# A nanobody against Chlamydia uroporphyrinogen-III synthase

A phenylalanine sits on a β-strand of Chlamydia uroporphyrinogen-III synthase, amid a patch of tyrosines, arginines and amide side chains. This patch is the site for a 118-residue nanobody. All structures and outcomes here are computed, with each effect resting on a prediction of the interface rather than a measurement.

Target sequence: MNPQIDKLCGKIAYLGLNSHTAKHYSADHIPVIKIVPYAKSSPQIRRAIQYVKYSSHAILTSPSSTSLFFATMRKQRYLNNLHYLCVGKVTAKRLLHFLPQARYSLAATETGEGILPLVASLPHTARILYPHSSLSRPVITDFLIKENKQFVSYPHYTVKPLSPRPSCFTPYKHIIFTSPSGVRAYAQLFPCLPQKMYWCLGPITLKEFQKTSNIKANLLPNI

Starting nanobody: EVQLVESGGGLVQAGGSLRLSCAASGSIEDSPQMRWYRQAPGKQRELVASIFFPDYTLYVDSVKGRFTISRDNAENTLYLQMNSLKPEDTAVYYCWDWPVTLRGKTYWGQGTQVTVSS

Modelled complex:
Amino acid sequence: MNPQIDKLCGKIAYLGLNSHTAKHYSADHIPVIKIVPYAKSSPQIRRAIQYVKYSSHAILTSPSSTSLFFATMRKQRYLNNLHYLCVGKVTAKRLLHFLPQARYSLAATETGEGILPLVASLPHTARILYPHSSLSRPVITDFLIKENKQFVSYPHYTVKPLSPRPSCFTPYKHIIFTSPSGVRAYAQLFPCLPQKMYWCLGPITLKEFQKTSNIKANLLPNI
Amino acid sequence: EVQLVESGGGLVQAGGSLRLSCAASGSIEDSPQMRWYRQAPGKQRELVASIFFPDYTLYVDSVKGRFTISRDNAENTLYLQMNSLKPEDTAVYYCWDWPVTLRGKTYWGQGTQVTVSS
């Protein structure tokens, strides 16, 4: 339940990566960060390309990560042999766009934590490939380690700030952050943060905001 | 065709220390995981410790705080520092490597004997 969002007065800016999520909040999408893929020549990407032919499973945590994974791996015949662990239905739909007959499982909840039971159920012989953002939470990788799984966990993209003009935010009474990187990118635009209503989609993002300002921010309920 | 050669085993009194080495004939820099196993007389081979790229570690409870797994990519060598040794640590210790670029195979060393006297 999001009763605070349903009752907000004034214009809302959503600073995350996904424009569809902005629509969910009745917000304008004002991105402050962008996805920057690592080059195929990067050591971790070269290793992942070699590893895929020996993999049995791949973890896909977003539609963007899925699209980049297949752009990177596109000519590897072994992609059809993998069983995909997908965080959500949108991610699975994106997978099926690239591999219409792909085998996959869906996480029970659309979170990184939702992947953990699927990983736990895999045999010790499973060989897992996990592409992610350089800034992703460590929850899945920490679990792979804890369970002594055979895996390659690697960043295939990073997130860098965009530099919109600070005046782009003048009409907005409300600012929604989705990540610590979004908070830092926004803060770089202003010598002092303007007085606005600030919302954070998670406690890690809220903690980052509290480091940058004495202005109160609110945790946005994830119901 | 990776060869793994363990060394540094021997006889040591309880409470003592040993450092095991595992020299690989090929690069270990890109190995997603390397492990130490041990096999005591009459028992099955068991995991002791794992190191995951780039340097995350895992220890079984019986050795946590006493053993340290590490590696030196420049020397292509895996290490196990064993402190506060107990008679229960007596075993043949085996190095294990998964160098993904070599046909996806995993490789075992020949083992090195560690004997902890009471």

Numbering runs sequentially along each chain, without an antibody scheme. The phenylalanine is the target's Phe151, on a strand with Gln150 and Val152. A loop bearing Asn148 links it to the helix of Ile145. Nearby are Arg127, on another strand, and a helix carrying Arg47, Gln50, Tyr51 and Tyr54. Each round makes substitutions in the incumbent, the best nanobody so far, and is judged against it.

## The strand around Phe151

Round 1 changes the nanobody's Pro32 to Leu in CDR1 and Phe52 to Ser in CDR2. The proline rests on the target's Val152, and the phenylalanine lies against Ile145, Asn148 and Phe151. The pair is predicted to bind far worse, and no reliable pose emerges. Serine cannot cover what an aromatic ring covers, and leucine frees a backbone that proline restrains, so either could be responsible.

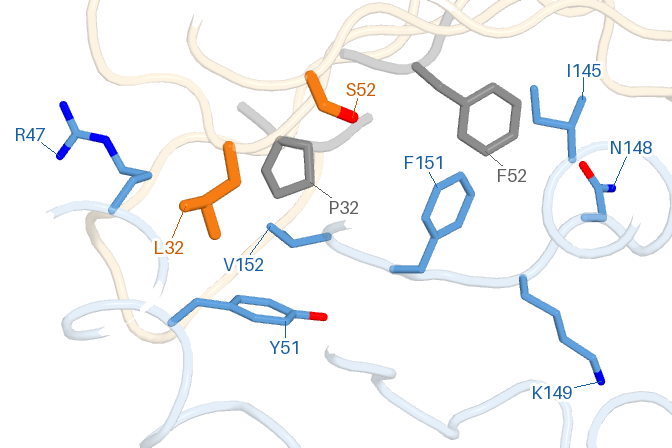
Pro32 to Leu and Phe52 to Ser near the target's Ile145, Phe151 and Val152, with old side chains gray, new ones orange and target residues blue. Each close-up shows one of several predicted models, with close polar atoms joined by dashes; the description keeps to bonds found in a majority of the models.

Round 2 combines Arg35 to Asn in CDR1 with Trp98 to Ala in CDR3. Arg35 only grazes the target's Asn148 and Gln150, whereas Trp98 lies against Tyr51, Arg127 and Gln150. The result is a large predicted loss, with the nanobody's placement uncertain. Removing the broad indole is the obvious suspect, although Arg35 may contribute.

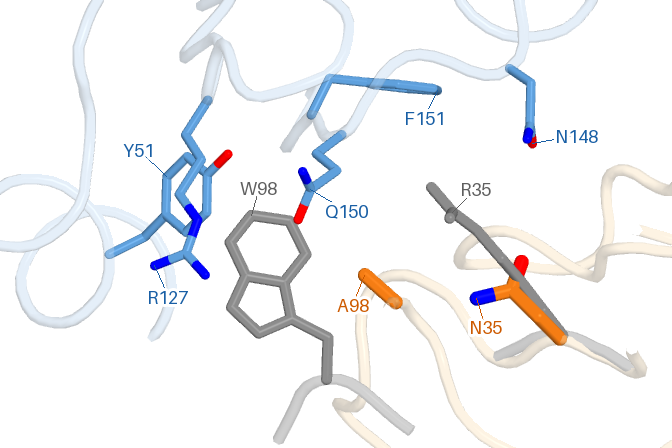
Trp98 to Ala and Arg35 to Asn, laid onto the earlier pose, with the target's Tyr51, Arg127, Asn148 and Gln150.

Round 3 pairs Pro32 to Leu, at the contact with the target's Val152, with Val100 to Ile in CDR3, where the valine meets Gln50 and Tyr51. This is predicted to diminish binding sharply, and again the pose is unresolved. Isoleucine adds just one carbon, so suspicion falls on the proline substitution shared with round 1.

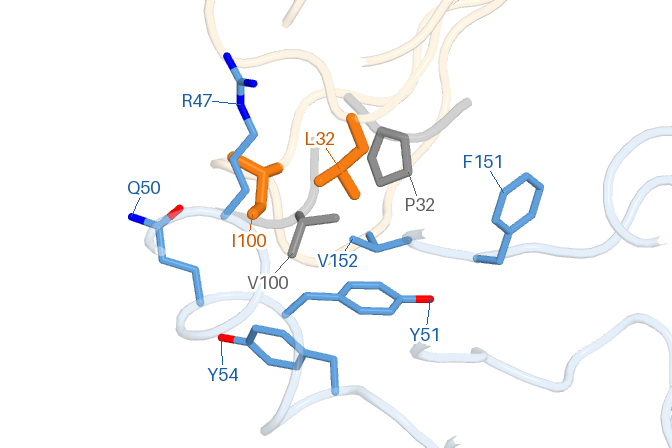
Pro32 to Leu and Val100 to Ile beside the target's Gln50, Tyr51 and Val152.

## CDR3 and the edges of the site

In round 4 the substitution is Thr106 to Gly, at a CDR3 position that brushes the target's Arg127 and Gln150. The variant is predicted to bind better and becomes the incumbent. Gly106 makes no persistent contact, so its contacts do not explain the gain; perhaps losing a branched side chain lets the loop settle more easily.

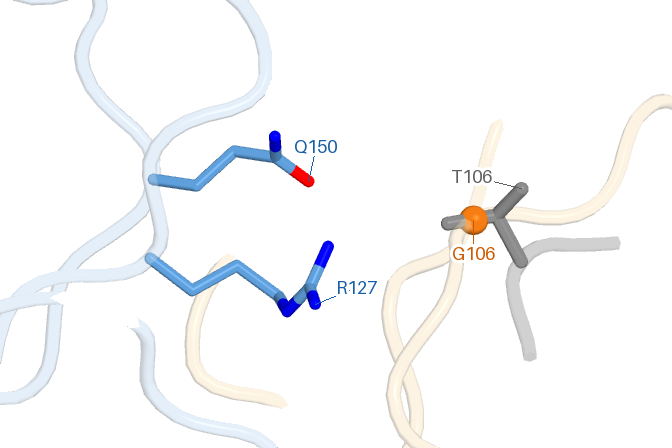
Thr106 to Gly near the target's Arg127 and Gln150.

Round 5 tries Thr57 to Lys in CDR2 together with Val100 to Ile. Thr57 is in marginal contact with the target's Ile145, and in the new incumbent Val100 leans on Gln50. Predicted binding is essentially unchanged, and neither substitution is kept. Lys57 remains peripheral, while Ile100 lies against Tyr51. Elsewhere the nanobody's Tyr56 picks up Thr141, but its Leu47 leaves Asn148 and its Trp98 leaves Phe151. These exchanges may simply cancel.

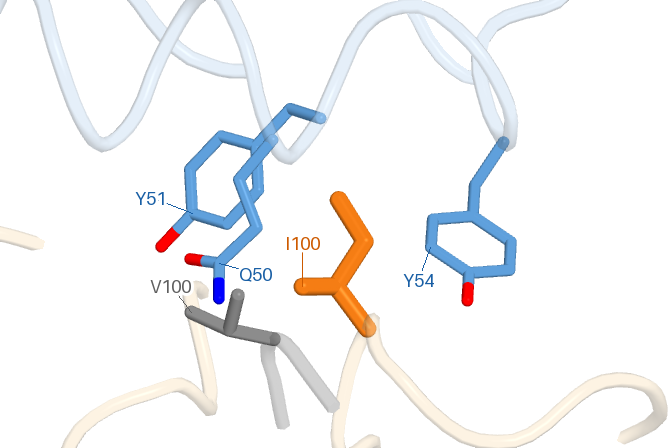
Val100 to Ile with the target's Gln50, Tyr51 and Tyr54.

Round 6 takes Gly104 to Ser in CDR3, where the glycine skims the target's Tyr54 and Arg127. This brings a predicted loss. The backbones of Ser104 and neighbouring Arg103 form hydrogen bonds to Arg127, but the nanobody's Leu47, Trp98 and Val100 lose their packing against Asn148, Phe151 and Gln50, respectively. The exposed hydrogen bonds apparently do not repay the lost packing.

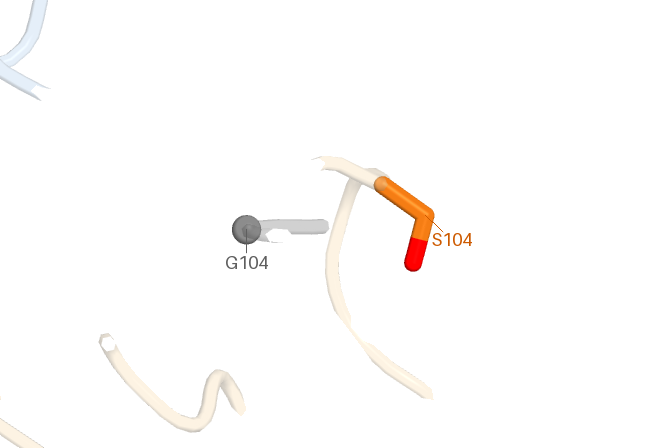
Gly104 to Ser, with the old binder laid onto the new pose and no target residue close enough to draw.

## The prolines of CDR2 and CDR1

Round 7 changes Pro54 to Gly, at a CDR2 position with no lasting contact with the target. The nanobody is predicted to bind much worse and has no dependable placement. Lost contacts cannot account for this. More likely, the proline shapes the turn that presents Phe52 and Phe53, and glycine leaves it too flexible.

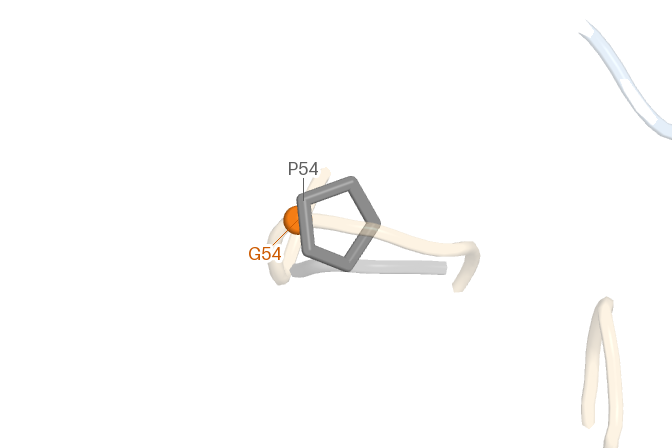
Pro54 to Gly, laid onto the earlier pose, with no target residue close enough to draw.

Round 8 tests Pro32 to Leu alone, replacing the ring that sits against the target's Val152. The predicted loss is large, and the pose is undefined. This substitution could therefore account for rounds 1 and 3 without help from its partners. Leucine is hydrophobic too, so what matters is probably proline's compact shape or its hold on the CDR1 backbone.

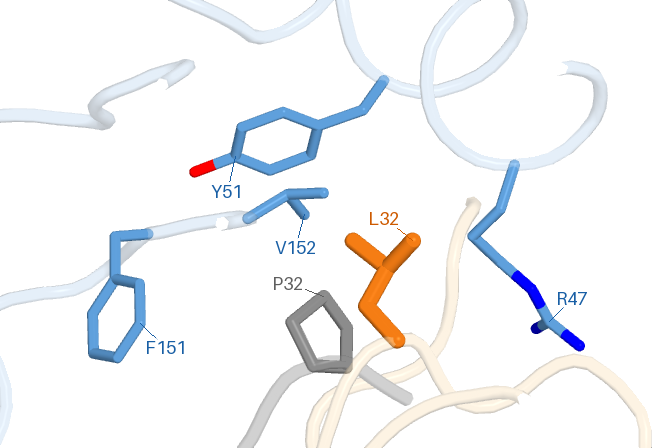
Pro32 to Leu among the target's Arg47, Tyr51, Phe151 and Val152.

## Between Tyr51 and Arg127

Round 9 makes Trp98 to Asn. In the incumbent, this tryptophan spans the target's Tyr51, Arg127, Gln150 and Phe151. The substitution is predicted to diminish binding. Asn98 forms a hydrogen bond to Gln150 but gives up the packing. As the alanine of round 2 also suggests, this spot seems to need a broad surface that a small side chain cannot supply.

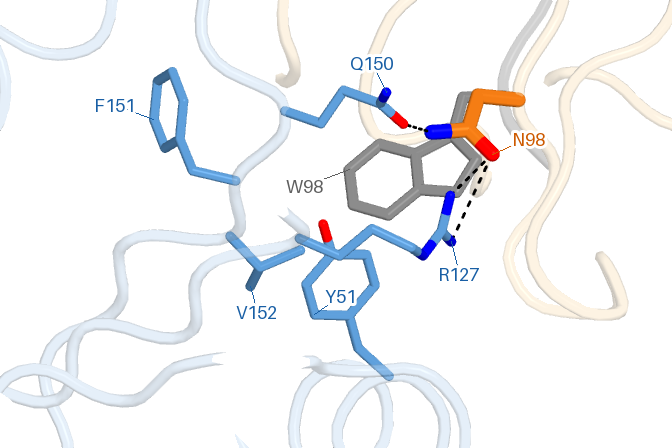
Trp98 to Asn with the target's Tyr51, Arg127, Gln150 and Phe151.

Round 10 introduces Val100 to Tyr and Gly104 to Phe, where the old residues lean on the target's Gln50 and lightly touch Tyr54 and Arg127, respectively. A heavy predicted loss follows, with no convincing pose. Two new rings may overcrowd CDR3 against the target, but their effects cannot be separated.

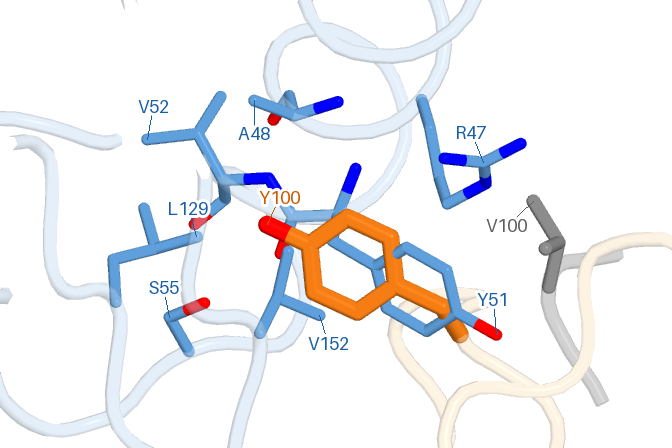
Val100 to Tyr, laid onto the earlier pose, near the target's Arg47, Tyr51 and Val152.

## The CDR2 aromatics and the Asn148 loop

Round 11 changes Phe52 to Leu, at the contact with the target's Ile145, Asn148 and Phe151. The variant is predicted to bind far worse. Leu52 still reaches Ile145 and Phe151, but the pose shifts, and Asn148 loses its contacts with the nanobody's Gln33, Leu47 and Ser50 as well as position 52. New hydrogen bonds, from the Glu29 backbone to Arg47 and from Gln33 to the Phe151 backbone, do not compensate. The flat ring probably fills this spot in a way that leucine cannot.

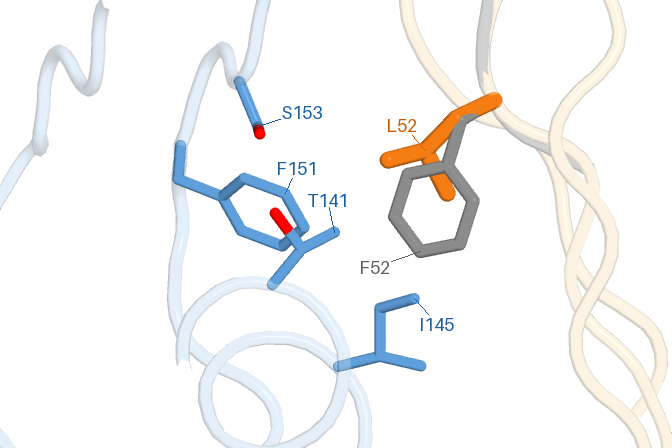
Phe52 to Leu, with the old binder laid onto the new pose, beside the target's Thr141, Ile145 and Phe151.

Round 12 tries Phe52 to Tyr, adding a hydroxyl to the ring that lies against Ile145, Asn148 and Phe151. This too is a large predicted loss, and no trustworthy pose is found. The hydroxyl may lack room or a hydrogen-bonding partner. Taken with leucine, it suggests a close, nonpolar fit around phenylalanine.

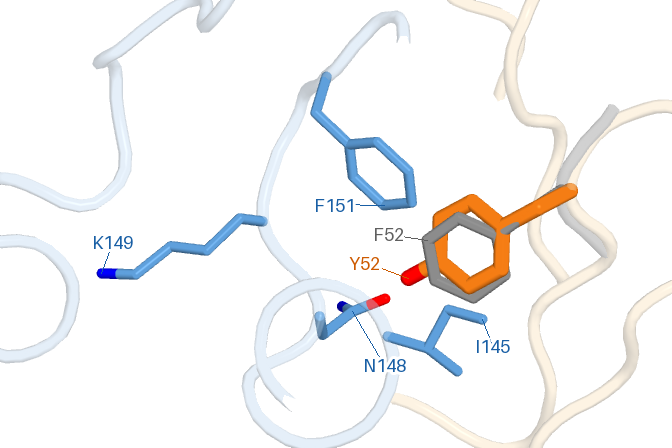
Phe52 to Tyr, laid onto the earlier pose, with the target's Ile145, Asn148 and Phe151.

Round 13 combines Phe53 to Ile in CDR2 with Val100 to Leu. Phe53 lies against the target's Arg47, and Val100 against Gln50. The pair is predicted to diminish binding greatly, leaving the pose uncertain. An aromatic face suits arginine's flat, charged group, and isoleucine offers none, though Leu100 may share the blame.

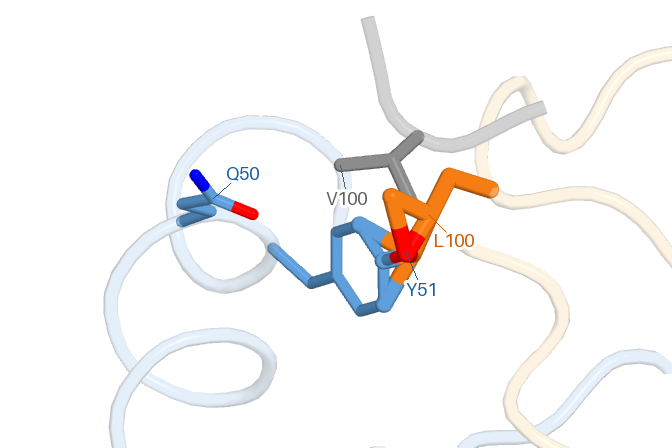
Val100 to Leu beside the target's Gln50 and Tyr51.

Round 14 makes Phe53 to Tyr alone, at that same contact with Arg47. It is predicted to bind much worse, with no settled placement. Tyrosine normally pairs well with arginine, so the contacts offer little explanation. Aromatic character alone appears insufficient, and the hydroxyl may not fit.

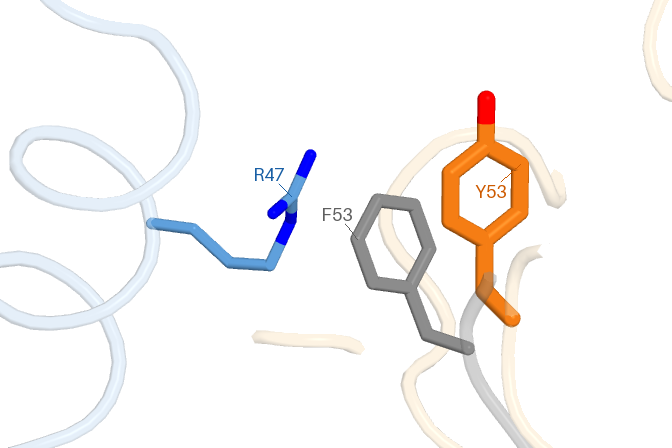
Phe53 to Tyr, laid onto the earlier pose, next to the target's Arg47.

Round 15 pairs Gln33 to Ile in CDR1 with Tyr56 to Arg in CDR2. Gln33 forms a hydrogen bond to the target's Asn148, and Tyr56 covers Ile145. The outcome is a steep predicted loss without a credible pose. Isoleucine cannot make that bond, and arginine brings charge to a hydrophobic contact; either or both could matter.

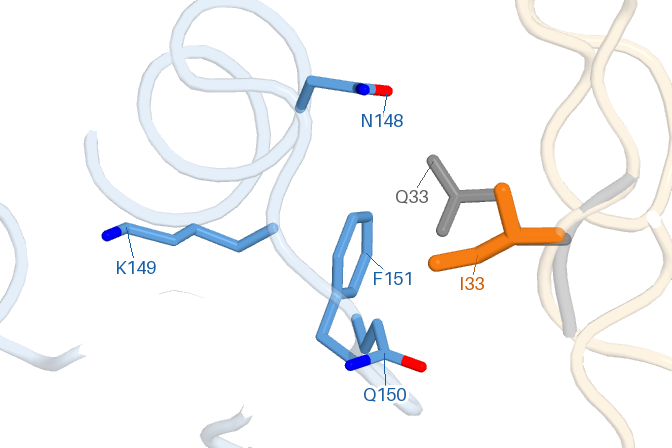
Gln33 to Ile, laid onto the earlier pose, with the target's Asn148, Lys149, Gln150 and Phe151.

## The helix from Gln44 to Tyr54

Round 16 joins Val100 to Ile with Gly104 to Leu. The valine rests on the target's Gln50, and the glycine grazes Tyr54 and Arg127. Together the substitutions are predicted to boost binding, and this design becomes the incumbent. Ile100 lies against Tyr51 and Tyr54, while Leu104 rests on Arg127 and forms a backbone hydrogen bond to Gln150.

The pose shifts as well. The nanobody's Asp30 gains packing and a hydrogen bond with Tyr51, and its Gln33 trades Asn148 for the Lys149 backbone; Leu47 and Ser50 also let go of Asn148. Moderate aliphatic bulk plausibly suits the tyrosine faces and the arginine's hydrocarbon stem. Ile100 brought no net gain alongside Lys57, which hints at a role for Leu104, but neither substitution is tested alone.

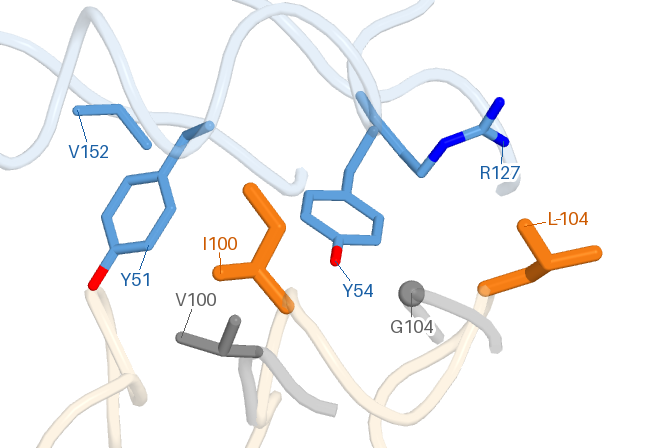
Val100 to Ile and Gly104 to Leu, with the old binder laid onto the new pose, near the target's Tyr51, Tyr54 and Arg127.

Round 17 makes Pro32 to Leu and Phe53 to Pro. In this incumbent, Pro32 still meets the target's Val152, and Phe53 touches Gln44 as well as Arg47. The variant is predicted to bind far worse and cannot be placed with confidence. Leu32 has already proved costly alone, and Pro53 both removes an aromatic contact and may distort CDR2.

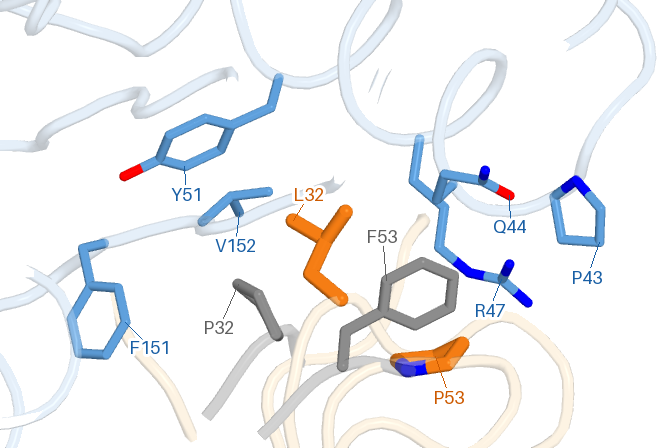
Phe53 to Pro and Pro32 to Leu with the target's Gln44, Arg47 and Val152.

## What the target asks of a binder

The best design overall comes from round 16 and carries Val100 to Ile, Gly104 to Leu and Thr106 to Gly. It is predicted to bind better than the start, with moderate confidence in the modelled interface.

Final nanobody: EVQLVESGGGLVQAGGSLRLSCAASGSIEDSPQMRWYRQAPGKQRELVASIFFPDYTLYVDSVKGRFTISRDNAENTLYLQMNSLKPEDTAVYYCWDWPITLRLKGYWGQGTQVTVSS

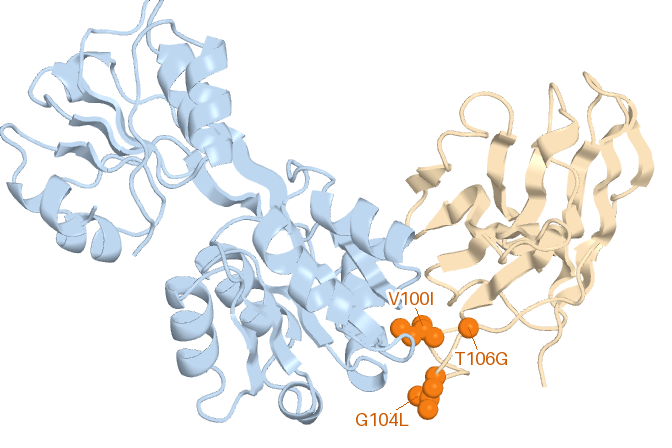
The final complex, with the target pale blue, the binder pale orange and side chains that differ from the start as orange spheres.

The predictions favor a nanobody that keeps its rings: Phe52 against the target's Ile145 and Phe151, Phe53 against Arg47, and Trp98 across Arg127, Gln150 and Phe151. They also favor Pro32 beside Val152, and Pro54, which probably supports CDR2.

Polar contacts surround this packing in the final model, although their individual worth is untested. The nanobody's Asp30 makes a salt bridge with Arg47, Gln33 and Arg35 form hydrogen bonds to the target backbone at Lys149, and framework Tyr37 bonds to Asn148.

The room for predicted gains lies in CDR3. There the models favor the aliphatic pair of Ile100, against Tyr51 and Tyr54, and Leu104, against Arg127. They also favor glycine at 106, whose backbone reaches Gln150 in the final pose. They argue against replacing either proline, shrinking Trp98 or Phe52, adding a hydroxyl to either CDR2 phenylalanine, placing serine at 104, or putting aromatic rings at both 100 and 104.